Researcher: The target is UPF0260 protein CW354_12420, from Parvularculaceae.

Target sequence: MTRDKPFWKTKKLSEMTDKEWESLCDGCGRCCIYVLHNEETDEVFETDIACQLFDIAKRRCTDYANRLERVKDCVQLTPDNVGALKWMPPSCAYRRLAEGKGLPKWHPLRTGDKKSVERAGIAVSPDLIPENELEITDDLLEERITRSR

Starting minibinder sequence: GAAAYLGREEDGYYVVARAQPRFQGRYSFLVQRFDSLEEARRKLREFVEEYRAEGVPVESSDYEEDPELRSLSLEEIRELARRRAQ

The predicted pose of the binder on its target:
Amino acid sequence: MTRDKPFWKTKKLSEMTDKEWESLCDGCGRCCIYVLHNEETDEVFETDIACQLFDIAKRRCTDYANRLERVKDCVQLTPDNVGALKWMPPSCAYRRLAEGKGLPKWHPLRTGDKKSVERAGIAVSPDLIPENELEITDDLLEERITRSR
Amino acid sequence: GAAAYLGREEDGYYVVARAQPRFQGRYSFLVQRFDSLEEARRKLREFVEEYRAEGVPVESSDYEEDPELRSLSLEEIRELARRRAQ
């Protein structure tokens, strides 16, 4: 009985079930890489350094249940905090819905195909290096900038 | 941690800052020029207050209060902020 009104158009973020909430993730992987944020311009620069828990080939967290305990830089997205996270990718469904926008046409919930995020050019590049293979310093972060987000 | 400094150059006042907040894998930085000392001080206060409200320790000084800062170039102040934010 929901074919006429998808949940992301009819429910407030706080009204979503856990299953609905988790299904909003498009699997792009772009929140699991290191970034530099310019506070003057709000530009965000991506690096090719990936979180130690990020499975680069599958673009998913290898230990989602314990990620907040194992990775201090990880955040749990909630209806209450997602609107304040301006450094999240502009394509992220959580950010878009918090801003009153809809899901992009390529979103897997709309296409029925998990690979549509890759075809749209949104998925993070697989050419990444895990953080635990590096000694993270300020100089290294700046050297490994790959693009503006 | 975070560090934020107000420096003076020939062409204006600079607010120079670096933050390494405890979550999000995010490293923030600021290098912003102002014509007005008052505007630069307002920006410095806003940065410091915002990060302290998030529970991030912030080191901060103004070139009028800190003689050592007056002797540093802009690039040296940027390096200082990077070190102190760690």

Modeller: All structures and binding effects here are computed predictions, not measurements.

Researcher: True or false: the binder's S28Q variant would outperform the starting design.

Modeller: False, it is predicted to bind far worse. Binder Ser28, in strand 3, hydrogen-bonds to target Glu39 and rests against it. With glutamine, no reliable bound arrangement emerges, perhaps because the longer side chain lacks room. The starting design remains the current lead.

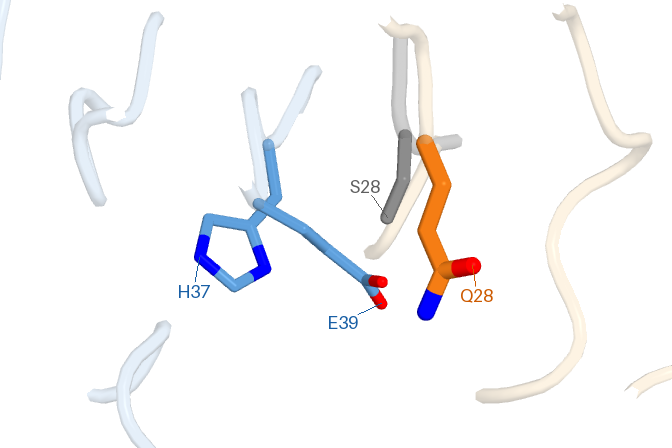
S28Q is shown near target His37 and Glu39, with the old side chain gray, the new one orange and target residues blue. Each close-up shows one of several predicted models, with close polar atoms joined by dashes; a bond that most other predictions lack is treated as absent in the text.

Researcher: Does Q32H reduce binding to the target?

Modeller: Yes, predicted binding falls sharply. Binder Gln32, further along strand 3, lies against target Glu40. The histidine variant cannot be placed on the target with confidence, so a poor fit for the rigid ring is only a guess.

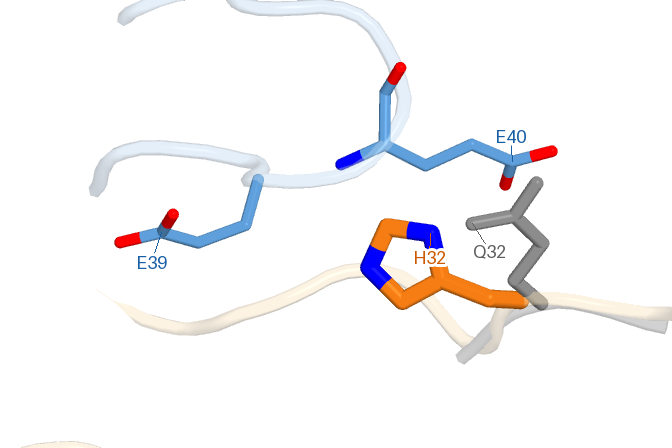
Q32H is overlaid on the earlier design's pose, beside target Glu39 and Glu40.

Researcher: Say whether F47V raises binding.

Modeller: It doesn't; it greatly lowers predicted binding. Binder Phe47, in helix 1, touches target Glu39, and with valine the docking becomes uncertain. The large ring may help brace the helix against the binding strand.

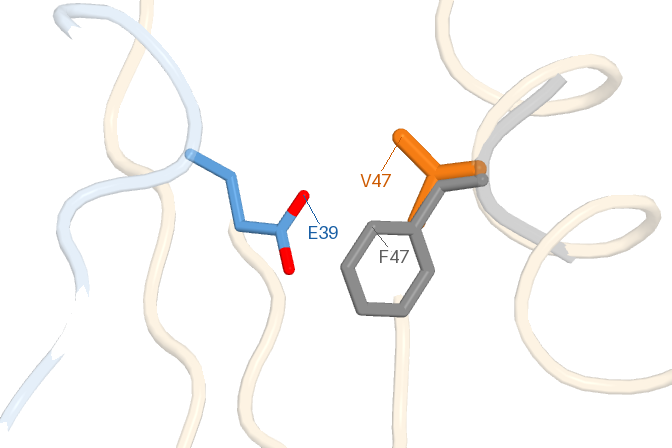
F47V is overlaid on the earlier design's pose, beside target Glu39.

Researcher: True or false: R26V would outperform the current lead.

Modeller: True, it is predicted to bind better. At this strand 3 position, both arginine and valine contact target Val35 and Trp87. Valine favors strands and brings no charge, which probably suits that hydrophobic patch. Binder Gln24 also gains a hydrogen bond to target Tyr34, while binder Phe47 loses touch with target Glu39. This design becomes the current lead.

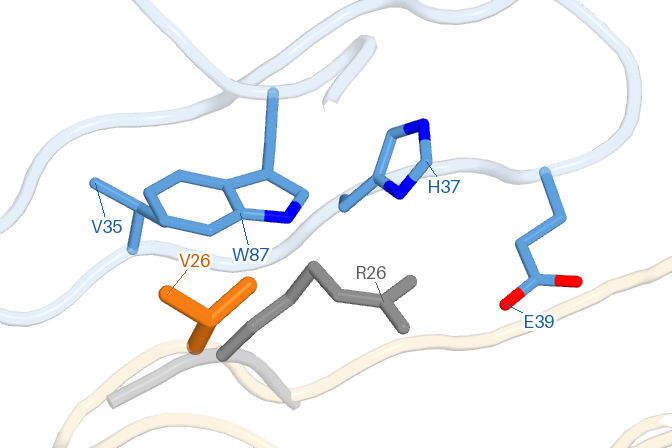
R26V is shown with target Val35, His37, Glu39 and Trp87.

Researcher: Does L30R reduce binding?

Modeller: Yes, it reduces modelled binding. Binder Leu30, in strand 3, sits against target Glu39 and Glu40. Arginine keeps those contacts and adds salt bridges to both, and binder Phe47 reaches target Glu40. However, binder Tyr51 loses its hydrogen bond and packing with target Glu39, a loss that may outweigh the new charge pairing.

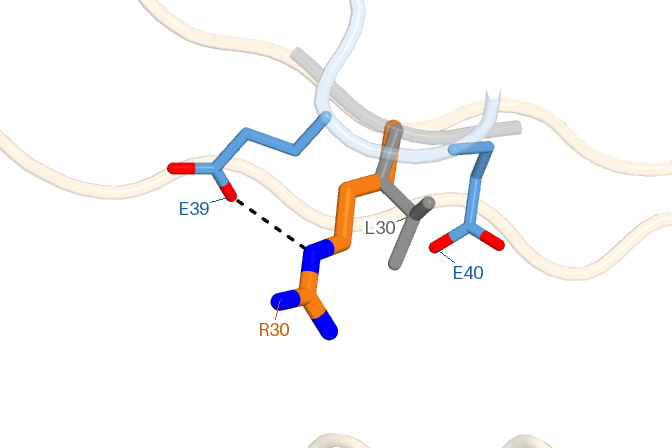
L30R appears beside target Glu39 and Glu40.

Researcher: Say whether Q32R raises binding.

Modeller: It doesn't; computed binding drops. Arginine leans on target Glu40 as binder Gln32 does, but forms no salt bridge. Placing an opposite charge nearby does not guarantee a pairing, and the contacts leave the drop unexplained.

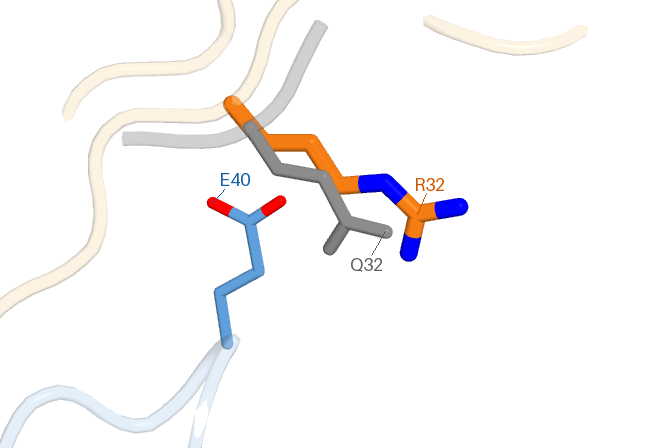
Q32R is shown beside target Glu40.

Researcher: True or false: Q32T would bind better than the current lead.

Modeller: False, it is expected to underperform. Threonine preserves the contact with target Glu40, and binder Lys43 gains a salt bridge to that residue. The short, branched side chain may fit less well than glutamine, though the contacts show no clear cause.

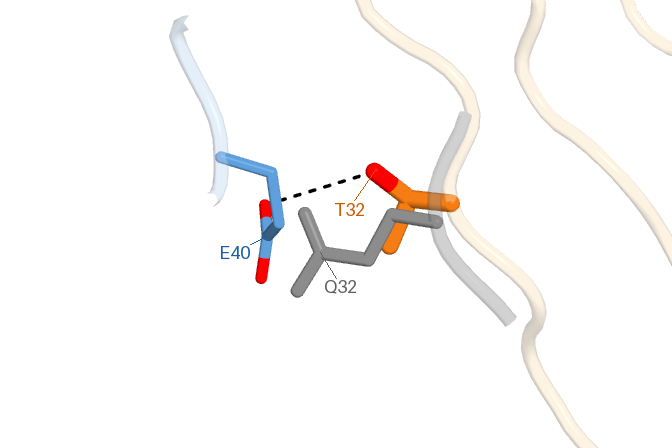
Q32T appears next to target Glu40.

Researcher: Does Q32G reduce binding?

Modeller: Yes, it is predicted to. Glycine only grazes target Glu40, and binder Leu30 loses its contact there too. A new salt bridge from binder Lys43 to that glutamate apparently cannot make up for the missing packing, and glycine may also loosen the strand.

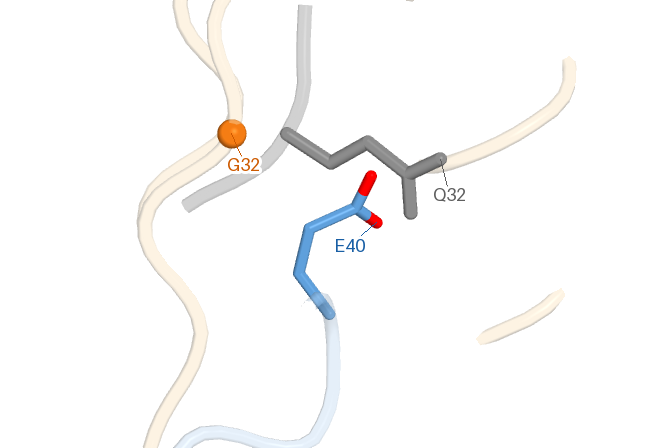
Q32G is drawn with target Glu40.

Researcher: Say whether R18S raises binding.

Modeller: It does, in the prediction. Binder Arg18, in strand 2, presses against target Asp138 and forms salt bridges with it and target Glu142. Serine instead makes just a hydrogen bond to Asp138. Binder Tyr27 gains contact with target Ile136, while binder Phe29 loses contact with target Leu36. The smaller residue may let the surfaces settle together better, even at the cost of salt bridges. The current lead now carries R26V and R18S.

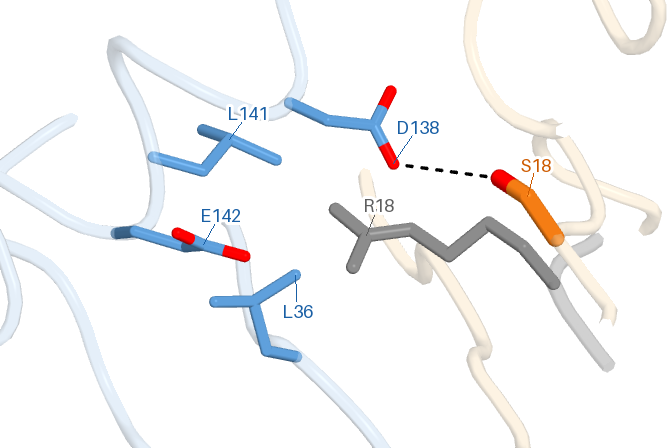
R18S is shown with target Leu36, Asp138, Leu141 and Glu142.

Researcher: True or false: F29V would outperform the current lead.

Modeller: False, its predicted binding is weaker. Binder Phe29, in strand 3, makes backbone hydrogen bonds with target His37 and Glu39 and lies against His37 and Asn38. Valine keeps the backbone pairing but contacts target Leu36 and Asp138 instead. Some new contacts appear, including a salt bridge from binder Glu50 to target Lys86. Binder Gln24 loses its hydrogen bond to target Tyr34, though, and binder Arg82 its salt bridge to target Glu142. The interface seems to shift into a poorer fit without the ring.

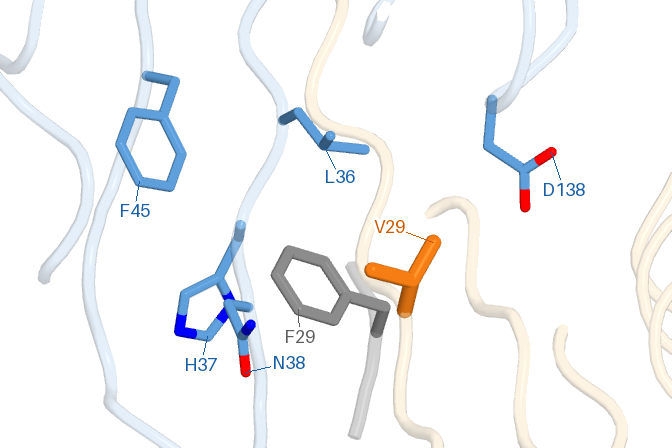
F29V appears among target Leu36, His37, Asn38, Phe45 and Asp138.

Researcher: Does F29A reduce binding?

Modeller: Yes, the predicted loss is large. With alanine, the complex has no dependable geometry. Its backbone could in principle make the same hydrogen bonds, so the decline from phenylalanine through valine to alanine suggests that side-chain bulk supports the pairing.

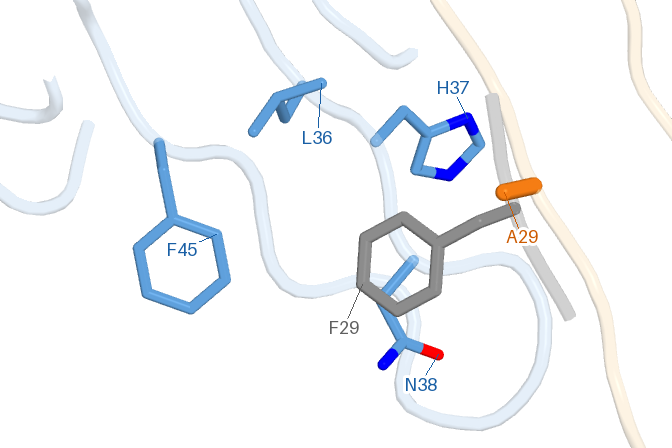
F29A is shown with target Leu36, His37, Asn38 and Phe45.

Researcher: Say whether V26Y raises binding.

Modeller: It doesn't; it lowers modelled binding. Tyrosine retains valine's contacts with target Val35 and Trp87 and adds packing and a hydrogen bond with target His37. But binder Ser18 loses its hydrogen bond to target Asp138, and binder Arg82 its salt bridge to target Glu142. Since arginine also trails valine, a compact side chain seems to fit best.

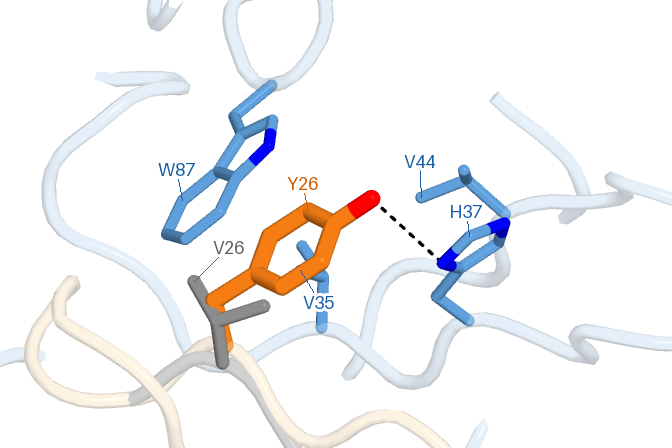
V26Y is drawn with target Val35, His37, Val44 and Trp87.

Researcher: True or false: L30Y would bind better than the current lead.

Modeller: False, it is predicted to fall far short. Like leucine, tyrosine contacts target Glu39 and Glu40. Binder Arg82 swaps its salt bridge from target Glu142 to Asp138, and binder Ser18 loses its hydrogen bond to that aspartate. Tyrosine and arginine may both be too large here, but these changes hardly explain so steep a fall.

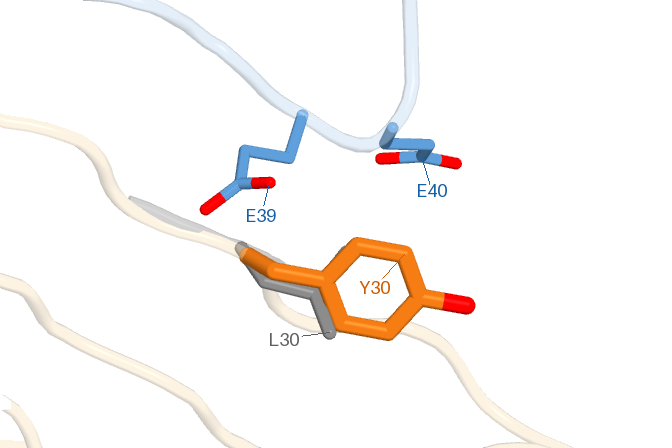
L30Y appears beside target Glu39 and Glu40.

Researcher: Does Q32Y reduce binding?

Modeller: Yes, computed binding is much weaker. Where glutamine rests on target Glu40, tyrosine leaves the binder without a well-defined placement. Histidine behaves likewise, suggesting that rings are especially hard to accommodate at this position.

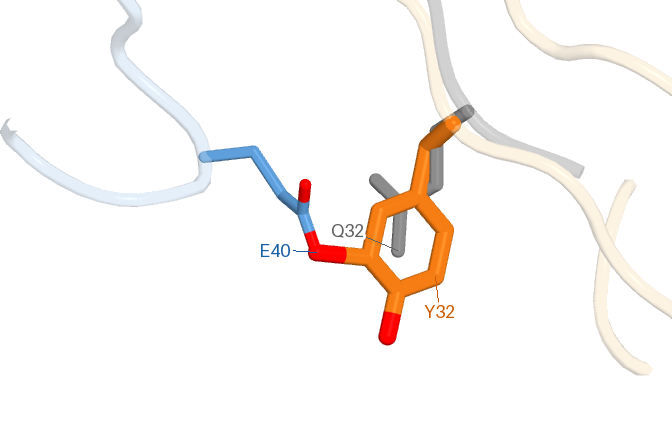
Q32Y is shown next to target Glu40.

Researcher: Say whether S28Y raises binding.

Modeller: It doesn't; predicted binding drops steeply. The mutation replaces the serine that hydrogen-bonds to target Glu39, and no convincing complex results. Tyrosine also has a hydroxyl, but holds it much further from the backbone. As with glutamine, size is the likely problem.

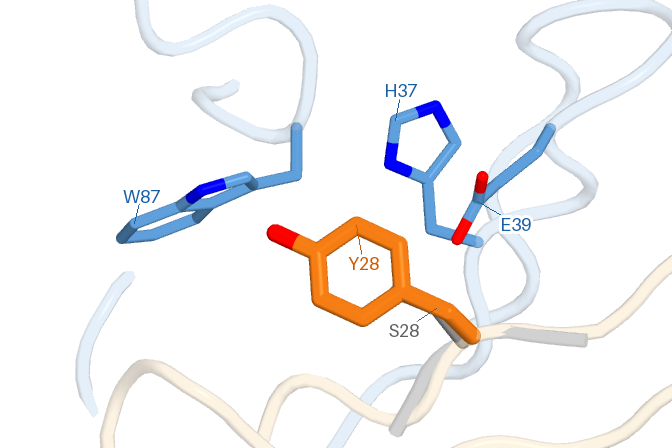
S28Y is drawn with target His37, Glu39 and Trp87.

Researcher: True or false: F23L would outperform the current lead.

Modeller: False, it is expected to bind less well. Binder Phe23, in a loop, nestles against target Val75, Leu85 and Trp87. Leucine gains a backbone hydrogen bond with target Asp73 but no longer reaches Leu85. Binder Tyr27 also loses contact with target Asp138, and binder Arg82 its salt bridge to target Glu142. The broader ring probably covers this hydrophobic patch better.

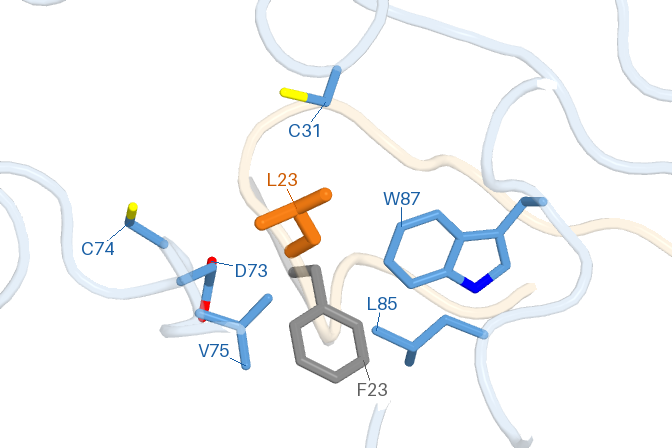
F23L appears among target Cys31, Asp73, Cys74, Val75, Leu85 and Trp87.

Researcher: Does F47D reduce binding?

Modeller: Yes, by a wide margin in the prediction. In the current lead, binder Phe47 touches target Glu39, whereas aspartate makes no lasting target contact. Binder Ser18 loses its hydrogen bond to target Asp138, and binder Tyr27 its packing there. Charge repulsion may contribute, but neutral valine also fares badly, pointing to loss of the ring as a shared cause.

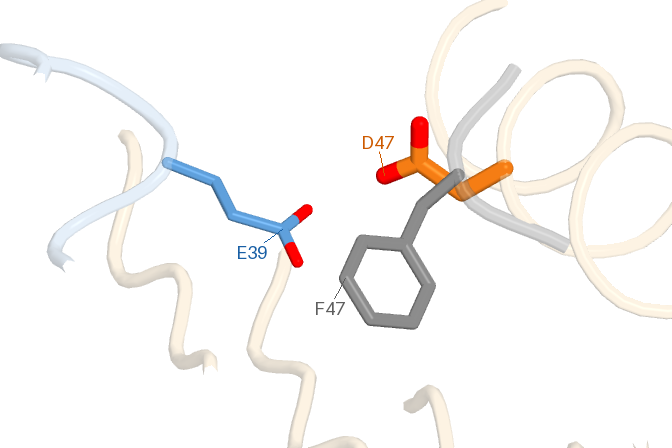
F47D is shown beside target Glu39.

Researcher: Say whether Q20P raises binding.

Modeller: It doesn't; it lowers computed binding. Neither residue at this strand 2 position contacts the target consistently. Binder Phe29 gains contacts with target Leu36 and Phe45, but binder Ser18 loses its hydrogen bond to target Asp138. Proline lacks a backbone amide hydrogen and may distort the strand, acting on the interface indirectly.

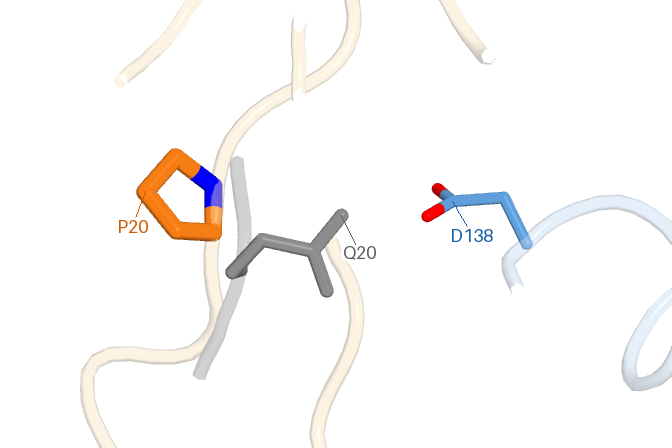
Q20P is drawn with target Asp138.

Researcher: True or false: E54L would outperform the current lead.

Modeller: True, it is predicted to bind better. Binder Glu54, in helix 1, has no persistent target contact, while leucine reaches target Trp87. Binder Pro21 joins it there, and binder Ser28 gains packing with target His37. In exchange, binder Ser18 and Gln24 lose their respective hydrogen bonds to target Asp138 and Tyr34, Gln24 leaves target Val71, and binder Arg22 approaches the similarly charged target Lys72. Better hydrophobic cover for the tryptophan plausibly outweighs those costs. The mutation is kept.

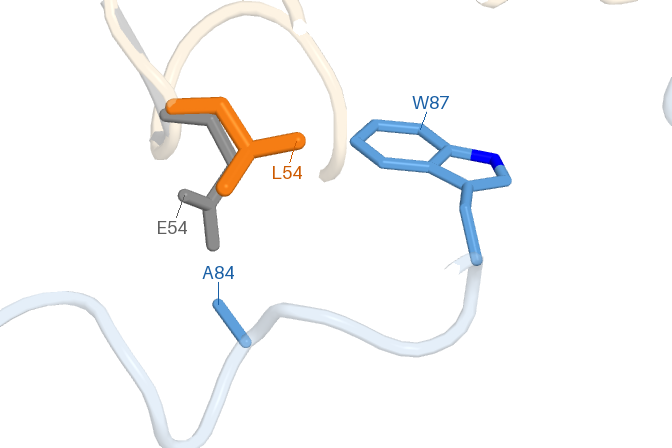
E54L is shown near target Ala84 and Trp87, with the old binder overlaid on the new pose.

Researcher: Which design is best overall?

Modeller: The one combining R26V, R18S and E54L. It is predicted to bind far better than the starting design, with a confidently modelled interface.

Its sequence: GAAAYLGREEDGYYVVASAQPRFQGVYSFLVQRFDSLEEARRKLREFVEEYRALGVPVESSDYEEDPELRSLSLEEIRELARRRAQ

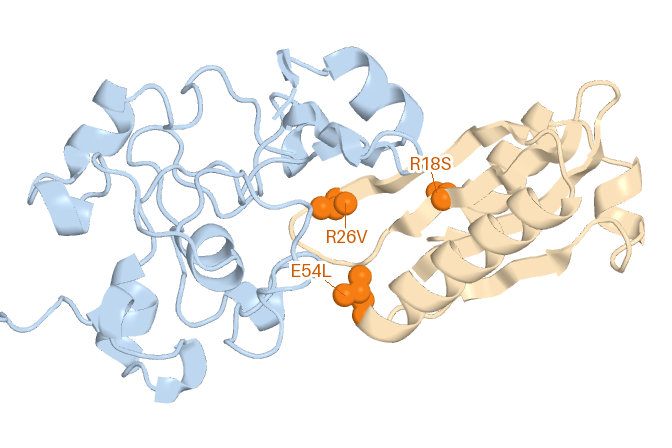
The whole final complex is shown with the target pale blue, the binder pale orange and side chains that differ from the start as orange spheres.

Researcher: What does this target want from a binder?

Modeller: The predictions favor backbone pairing between binder Gly25, Tyr27 and Phe29 and the target stretch from Val35 to Glu39. Along the binder's strand 3, they prefer compact valine at 26, small, hydrogen-bonding serine at 28, bulky phenylalanine at 29, leucine at 30 and glutamine at 32. Binder Phe47 and Tyr51 sit against target Glu39, and the Phe47 ring appears important.

They also favor hydrophobic side chains around target Trp87, supplied by binder Phe23, Val26 and Leu54. Near the target's acidic helix, serine does better than arginine at binder position 18, while binder Arg82 supplies salt bridges to target Asp138, Asp139 and Glu142.

On the binder, the predictions argue against enlarging positions 26, 28 or 30, shrinking the phenylalanines at 23, 29 or 47, putting proline at 20, or replacing Gln32, especially with a ring. An added salt bridge or hydrogen bond does not by itself mean better predicted binding; the fit of the whole interface seems to matter more.